The target is the transcriptional regulator SlyA from Bacillota.

Target sequence: MADIRSNELYNALKRLNRQIYRYAHQAMPPKAGLHRGQIHLLFLISRNDGVIQRDLADSMDIRPSSLTEMLIKLEQEAFVVRKQDEKDQRIMHIHLTAKGKAAVKGFTEANAKLTAAIFNCLMAEEIEKMLELVQKISENLETLDNPDSGTGNGRGRQPHGHHPHHHWD

Starting minibinder: MTEQEKLMEAALQELVAKFEEKKAQGDGSSETLRKIIESFVKKYKGIFSKREFEDVLYDLRQAYPDYAFDLDEEMDELLQ

This is the structural model for those sequences.
Amino acid sequence: MADIRSNELYNALKRLNRQIYRYAHQAMPPKAGLHRGQIHLLFLISRNDGVIQRDLADSMDIRPSSLTEMLIKLEQEAFVVRKQDEKDQRIMHIHLTAKGKAAVKGFTEANAKLTAAIFNCLMAEEIEKMLELVQKISENLETLDNPDSGTGNGRGRQPHGHHPHHHWD
Amino acid sequence: MTEQEKLMEAALQELVAKFEEKKAQGDGSSETLRKIIESFVKKYKGIFSKREFEDVLYDLRQAYPDYAFDLDEEMDELLQ
């Protein structure tokens, strides 16, 4: 059974995620007709320019068709381009345009200020500890997503259709 | 949980149930989700604050990451 402290922590994390999302939305209003989610997607692409579309969808834990729908508007407005792989035409690479890079640059600067403000109450060692604890929980949840591994052999997880809602930055 | 928080959770479960029913009927489009959300907003107008609407829609967003952009758009519209 989960103890009272574990249940309190679970509820606190849920509330914290809502608070962070709401604060970020207020602090970083939509620009250039792009919603916050669209700019965040451009940011993810900026971290790995030329990323394979399927790999990006996998990292976001969404279906490839859903990522395609998200990218259509961005491509129509010239924030991204998609290019077929030279060796395998089934593979699509995603690149930022100059317009896409400019949009992300403003987000990157604003995001640094946002994260500094959110975590201003913590010392550097507290931030490091929280990162370690969050990663530990994340790794445990990845193990739990494979309930049929009753042997406990520690093998990698099979791809599955589950859609965790968070994508780690 | 406060009585308001219980009402918000009930509203979330209602949203999920309605959309899951439509998906089971083969109608899981973004437009179907938008219509469900519009009915939700109309039903709870004067009962939920803008913040409370945003919190419920955020929780719905976490349940449906494939619709995250649609839900971001709906939440942006609520702030207008």

All structures and binding outcomes here are computer predictions, not measurements.

Design 1 makes the substitutions Asp55Tyr, Arg61Lys and Leu79Val in the starting binder, which serves as the first template, and is expected to hurt binding. In the template, Asp55 lies against the target's Arg18 and forms a salt bridge with its Arg22, Arg61 grazes its Tyr21, and Leu79 rests on its His25. The variant cannot be placed reliably on the target. Removing an acid from beside two arginines is a plausible cause, but the substitutions cannot be separated.

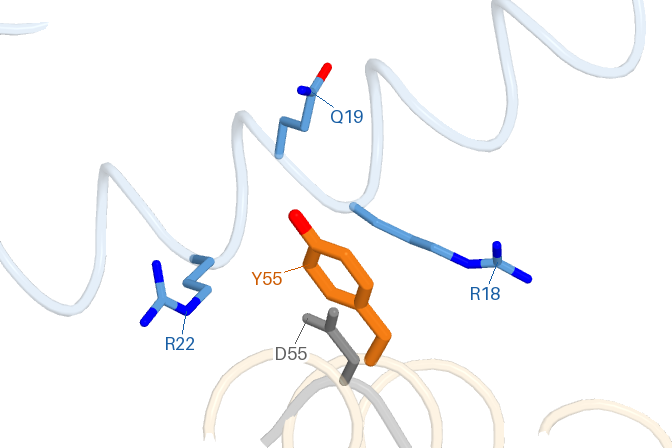
Asp55Tyr near the target's Arg18, Gln19 and Arg22, with the old side chain gray, the new one orange and target residues blue. Only one of the repeated predictions is pictured each time, with dashes for its possible hydrogen bonds; the text counts only contacts that most of the models share.

Design 2 combines Phe69Leu and Met75Ile, both in the binder's fourth helix, and is expected to help. Phe69 touches the target's Gly37, Gln38, Leu41 and Met70, whereas the smaller leucine meets Gly37, Met60 and Ile62, a nonpolar patch that may suit it. Ile75 keeps the methionine's contact with target Tyr21. The binder shifts: its Ser30 hydrogen-bonds to target Arg63, its Glu54 reaches target Arg22, and its Asp55 pairs with target Arg18, though its Asp66 gives up polar contacts. This becomes the template.

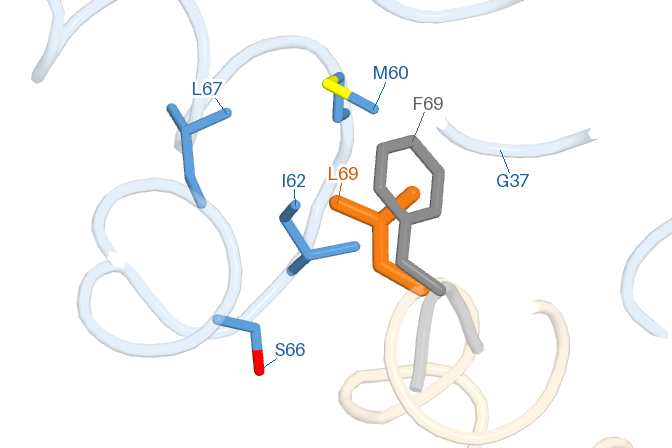
Phe69Leu, with the old binder laid onto the new pose, beside the target's Gly37, Met60, Ile62, Ser66 and Leu67.

Design 3 lengthens two acids with Asp66Glu and Asp70Glu, a pair also expected to help. Glu66, in the loop before the fourth helix, keeps a backbone-to-backbone hydrogen bond with target Arg63 and adds packing on Ile62. Glu70 retains the salt bridge to target Arg63 and the hydrogen bond to Ser66, and no longer crowds the target's like-charged Glu69. The extra reach may ease the fit. Binder Tyr58 also gains a hydrogen bond to the backbone of target Asn17. The template takes both substitutions.

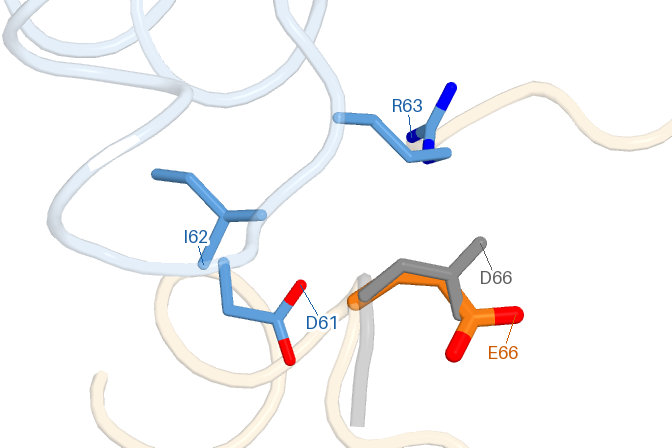
Asp66Glu beside the target's Asp61, Ile62 and Arg63.

With Glu54Gln and Ile75Glu, design 4 is expected to hurt badly. Glu54, in the third helix, packs and forms a salt bridge with target Arg22, but the neutral glutamine holds no lasting contact. Glu75 trades packing on target Tyr21 for a hydrogen bond to it and a contact with His25. Binder Tyr58 also lets go of target Asn17. Putting a charge where a nonpolar side chain covered the ring may be costly, as may releasing Arg22.

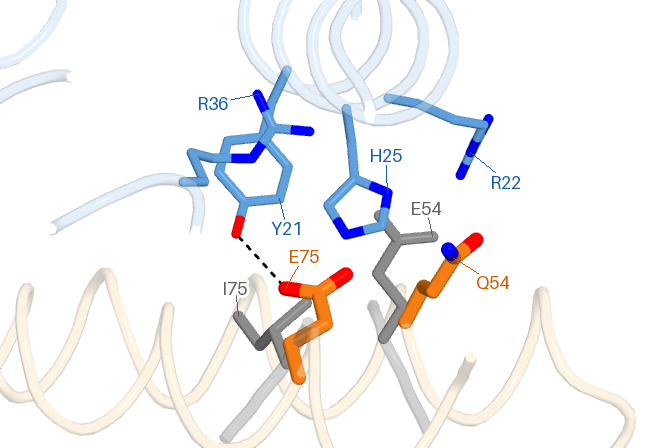
Ile75Glu and Glu54Gln with the target's Tyr21, Arg22, His25 and Arg36.

Design 5 carries Tyr58Leu, Tyr67Met and Ala68Leu, and is expected to hurt a great deal. Tyr58 spans the target's Asn17, Arg18 and Tyr21, while leucine reaches only Tyr21. Met67 hardly meets target Arg63, on which the tyrosine lay, and Leu68 loses the alanine's faint contact with target Ile62. The binder moves, and its Ser30 parts from Arg63. Thinner packing at both sites probably contributes.

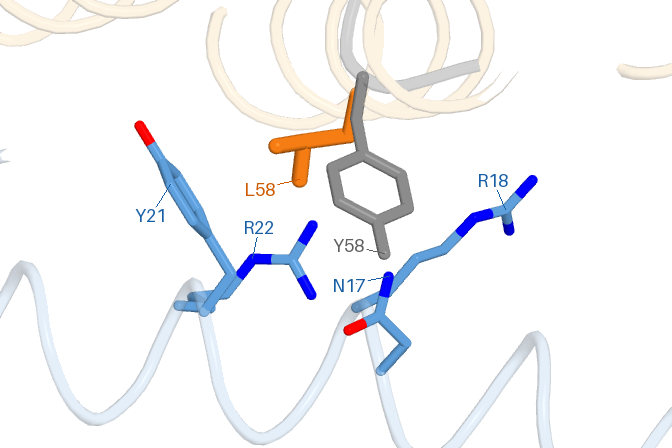
Tyr58Leu with the target's Asn17, Arg18, Tyr21 and Arg22.

Glu54Met, Leu60Phe and Gln80Ser make up design 6, which is expected to hurt. Met54 cannot form the salt bridge with target Arg22, but still lies against it and extends to His25. Binder position 60 has no lasting target contact either way, and Ser80 drops a marginal one with target His35. Elsewhere, binder Asp55 loses its salt bridge to target Arg18, and Tyr58 its bond to target Asn17. No single substitution can be blamed.

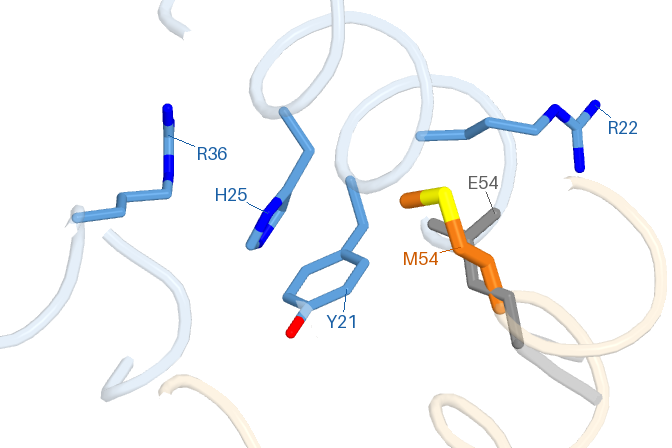
Glu54Met with the target's Tyr21, Arg22, His25 and Arg36.

Design 7 restores two starting residues through Glu66Asp and Ile75Met, and a large loss of binding is expected. Asp66 still meets the target's Ile62 and Arg63, and Met75 its Tyr21, so the local contacts do not explain the drop. Farther away, the binder's Tyr58 loses its bond to target Asn17, and its Asp72 and Asp76 leave target Arg36, although Asp76 gains His25.

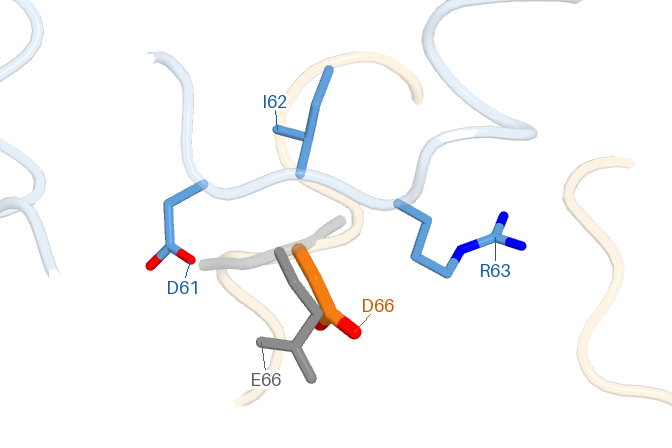
Glu66Asp beside the target's Asp61, Ile62 and Arg63.

Design 8 adds Leu71Phe to the same Glu66Asp and Ile75Met, and is expected to hurt relative to the template, though less severely. Positions 66 and 75 again keep their partners, and the bond to target Asn17 again disappears. Neither leucine nor phenylalanine at 71 steadily touches the target, so any softening of the loss is presumably indirect.

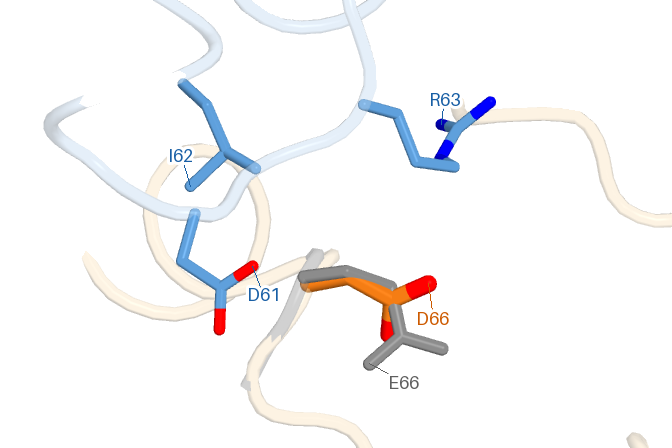
Glu66Asp and the target's Asp61, Ile62 and Arg63.

For design 9, with Arg51Lys and Gln80Glu, binding is expected to stay about the same. Lys51 packs on target Arg22 as the arginine did and gains a backbone hydrogen bond with it, but still sets one positive charge near another. Glu80 loses the light touch on target His35, and the binder's salt bridge with target Arg18 through Asp55 lapses. The changes may cancel or simply matter little, and the template stays.

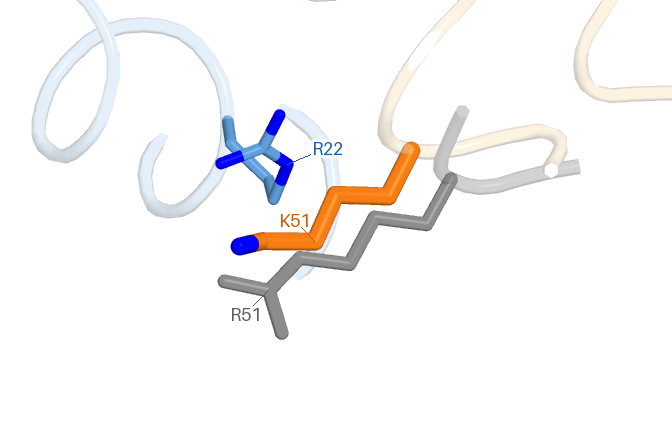
Arg51Lys beside the target's Arg22.

Design 10 brings together Glu52Asp, Glu54Met and Glu66Asp, and is expected to hurt. Position 52 makes no lasting target contact with either acid. Met54 again exchanges the salt bridge for packing across the target's Arg22 and His25, and Asp66 keeps the glutamate's partners. The binder's Asp55 loses its salt bridge to target Arg18, and its Leu69 leaves target Gly37. Every return to Asp66 so far accompanies a loss, though always alongside other substitutions.

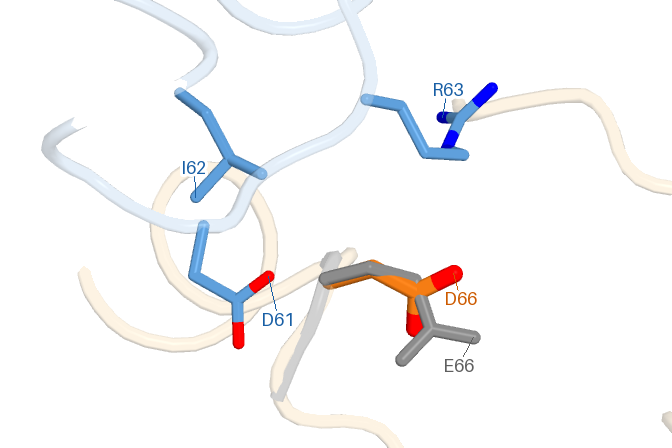
Glu66Asp next to the target's Asp61, Ile62 and Arg63.

In design 11, Tyr58Leu and Glu66Tyr are expected to hurt heavily. Leu58 packs on the target's Arg18 and Tyr21 but gives up Asn17, which binder Gln62 picks up. Tyr66 keeps the backbone bond to target Arg63 and spreads onto Asp61. However, the binder shifts and its Ile75 comes off target Tyr21. The bulky loop residue may gain local contact at the expense of the overall fit.

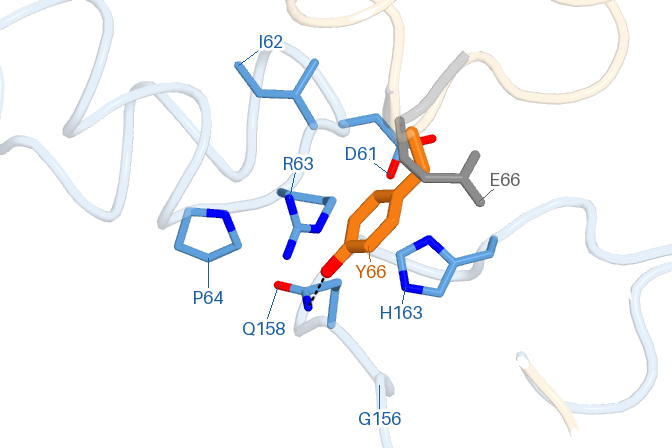
Glu66Tyr, with the old binder laid onto the new pose, among target residues including Asp61, Ile62, Arg63 and Pro64.

Design 12 pairs Arg61Asn with Pro65Ala, and is expected to hurt severely. In the template, Arg61 lies on target Tyr21, and Pro65 brushes the target's Asp61 and Ile62. The variant has no dependable binding position. Asparagine may be too short to cover the ring, and losing proline may loosen the loop that presents binder Glu66.

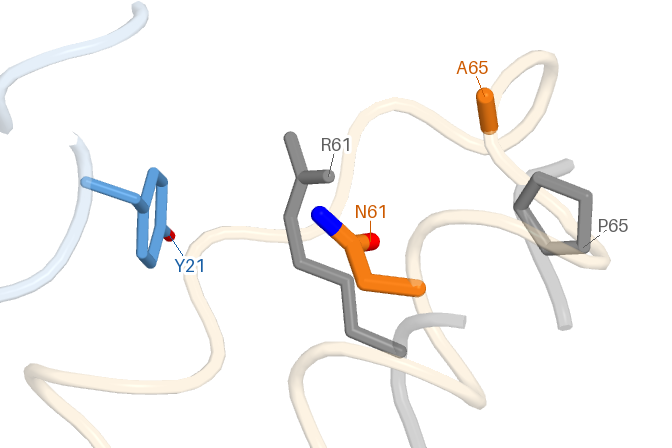
Pro65Ala and Arg61Asn, with the target's Tyr21.

Design 13 introduces Glu54Met, Tyr58Ile and Leu79Phe, which together are expected to help. Met54 gives up the salt bridge but now covers the target's Tyr21, Arg22 and His25. Ile58 packs on target Arg18 and Tyr21, leaving Asn17 to hydrogen-bond with binder Gln62, and binder Glu9 gains a salt bridge with target Lys14. Phe79 only skims target His25, where leucine packed. Since Met54 accompanied losses beside Tyr58, it may work better with isoleucine as its neighbor around Tyr21, though no substitution is isolated. All three enter the template.

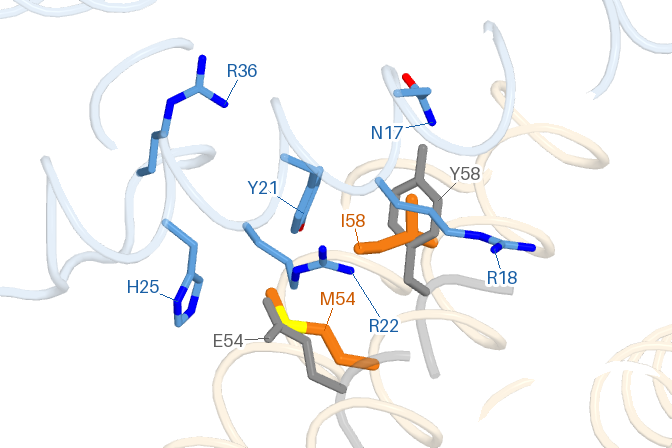
Tyr58Ile and Glu54Met with the target's Asn17, Arg18, Tyr21, Arg22, His25 and Arg36.

Design 14 applies Lys45Ser and Ile58Tyr, and is expected to hurt substantially. Loop position 45 has no steady target contact before or after. Tyr58 regains packing on target Asn17, but the binder moves, breaking the bond from its Gln62 to Asn17 and the salt bridge from its Glu9 to target Lys14. The larger ring is the likelier cause, although an indirect effect of Ser45 remains possible.

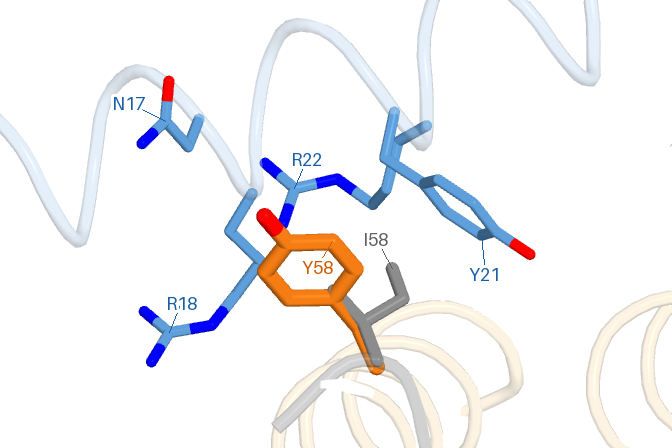
Ile58Tyr with the target's Asn17, Arg18, Tyr21 and Arg22.

Ser30Val, Arg61Glu and Ala63Pro, in design 15, are expected to hurt greatly. Ser30, in the second helix, hydrogen-bonds to the target's Arg63 and Glu69, which valine's side chain cannot do. Glu61 makes only glancing contact with target Tyr21. Pro63, like the alanine, has no lasting target contact, but could distort the third helix. The binder shifts and loses its links to target Lys14 and Asn17.

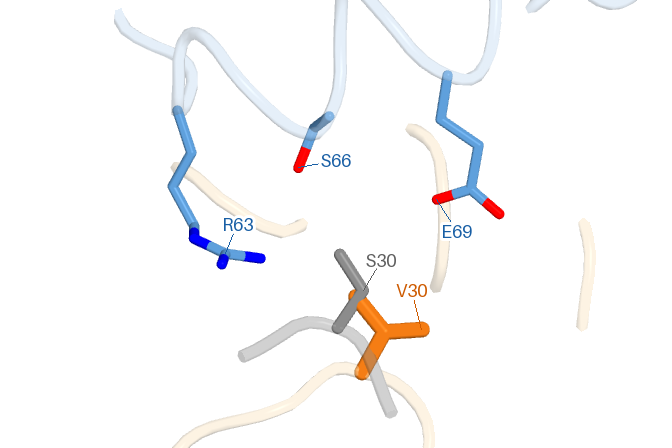
Ser30Val near the target's Arg63, Ser66 and Glu69.

Design 13 is the best overall, with a confidently modelled interface and far better predicted binding than the start. It carries Glu54Met, Tyr58Ile, Asp66Glu, Phe69Leu, Asp70Glu, Met75Ile and Leu79Phe.

Final sequence: MTEQEKLMEAALQELVAKFEEKKAQGDGSSETLRKIIESFVKKYKGIFSKREFMDVLIDLRQAYPEYALELDEEIDELFQ

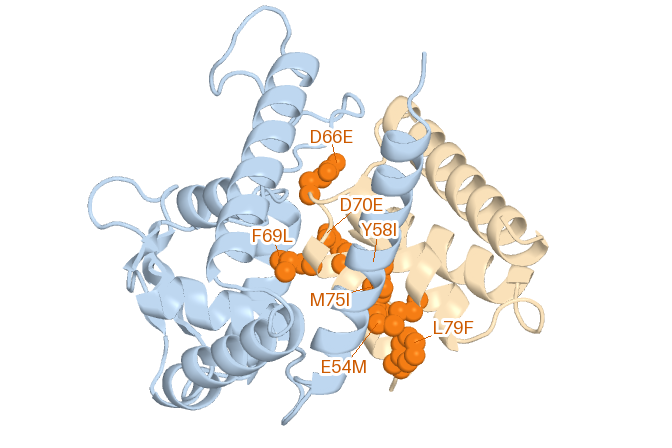
The final complex, with the target pale blue, the binder pale orange and side chains that differ from the start as orange spheres.

The predictions favor a binder that covers two patches on SlyA. On the helix running from Lys14 to His25, the target's Tyr21 is best surrounded by the binder's nonpolar Met54, Ile58 and Ile75, with a long arginine at 61 and a hydrogen bond from Asp72. Binder acids at 9, 55 and 59 answer the target's Lys14, Arg22 and Arg18, while binder Gln62 bonds to Asn17. Around the target's Ile62 and Arg63, the favored binder residues are glutamates at 66 and 70, a hydrogen-bonding serine at 30, tyrosine at 67 and a compact leucine at 69.

The predictions disfavor designs that replace binder Arg61 or Pro65, put aspartate or tyrosine at 66, charge position 75, or use leucine at 58. Tyrosine at 58 also fares poorly alongside Met54. Because these substitutions always come in combination, they are cautions rather than rules for single residues.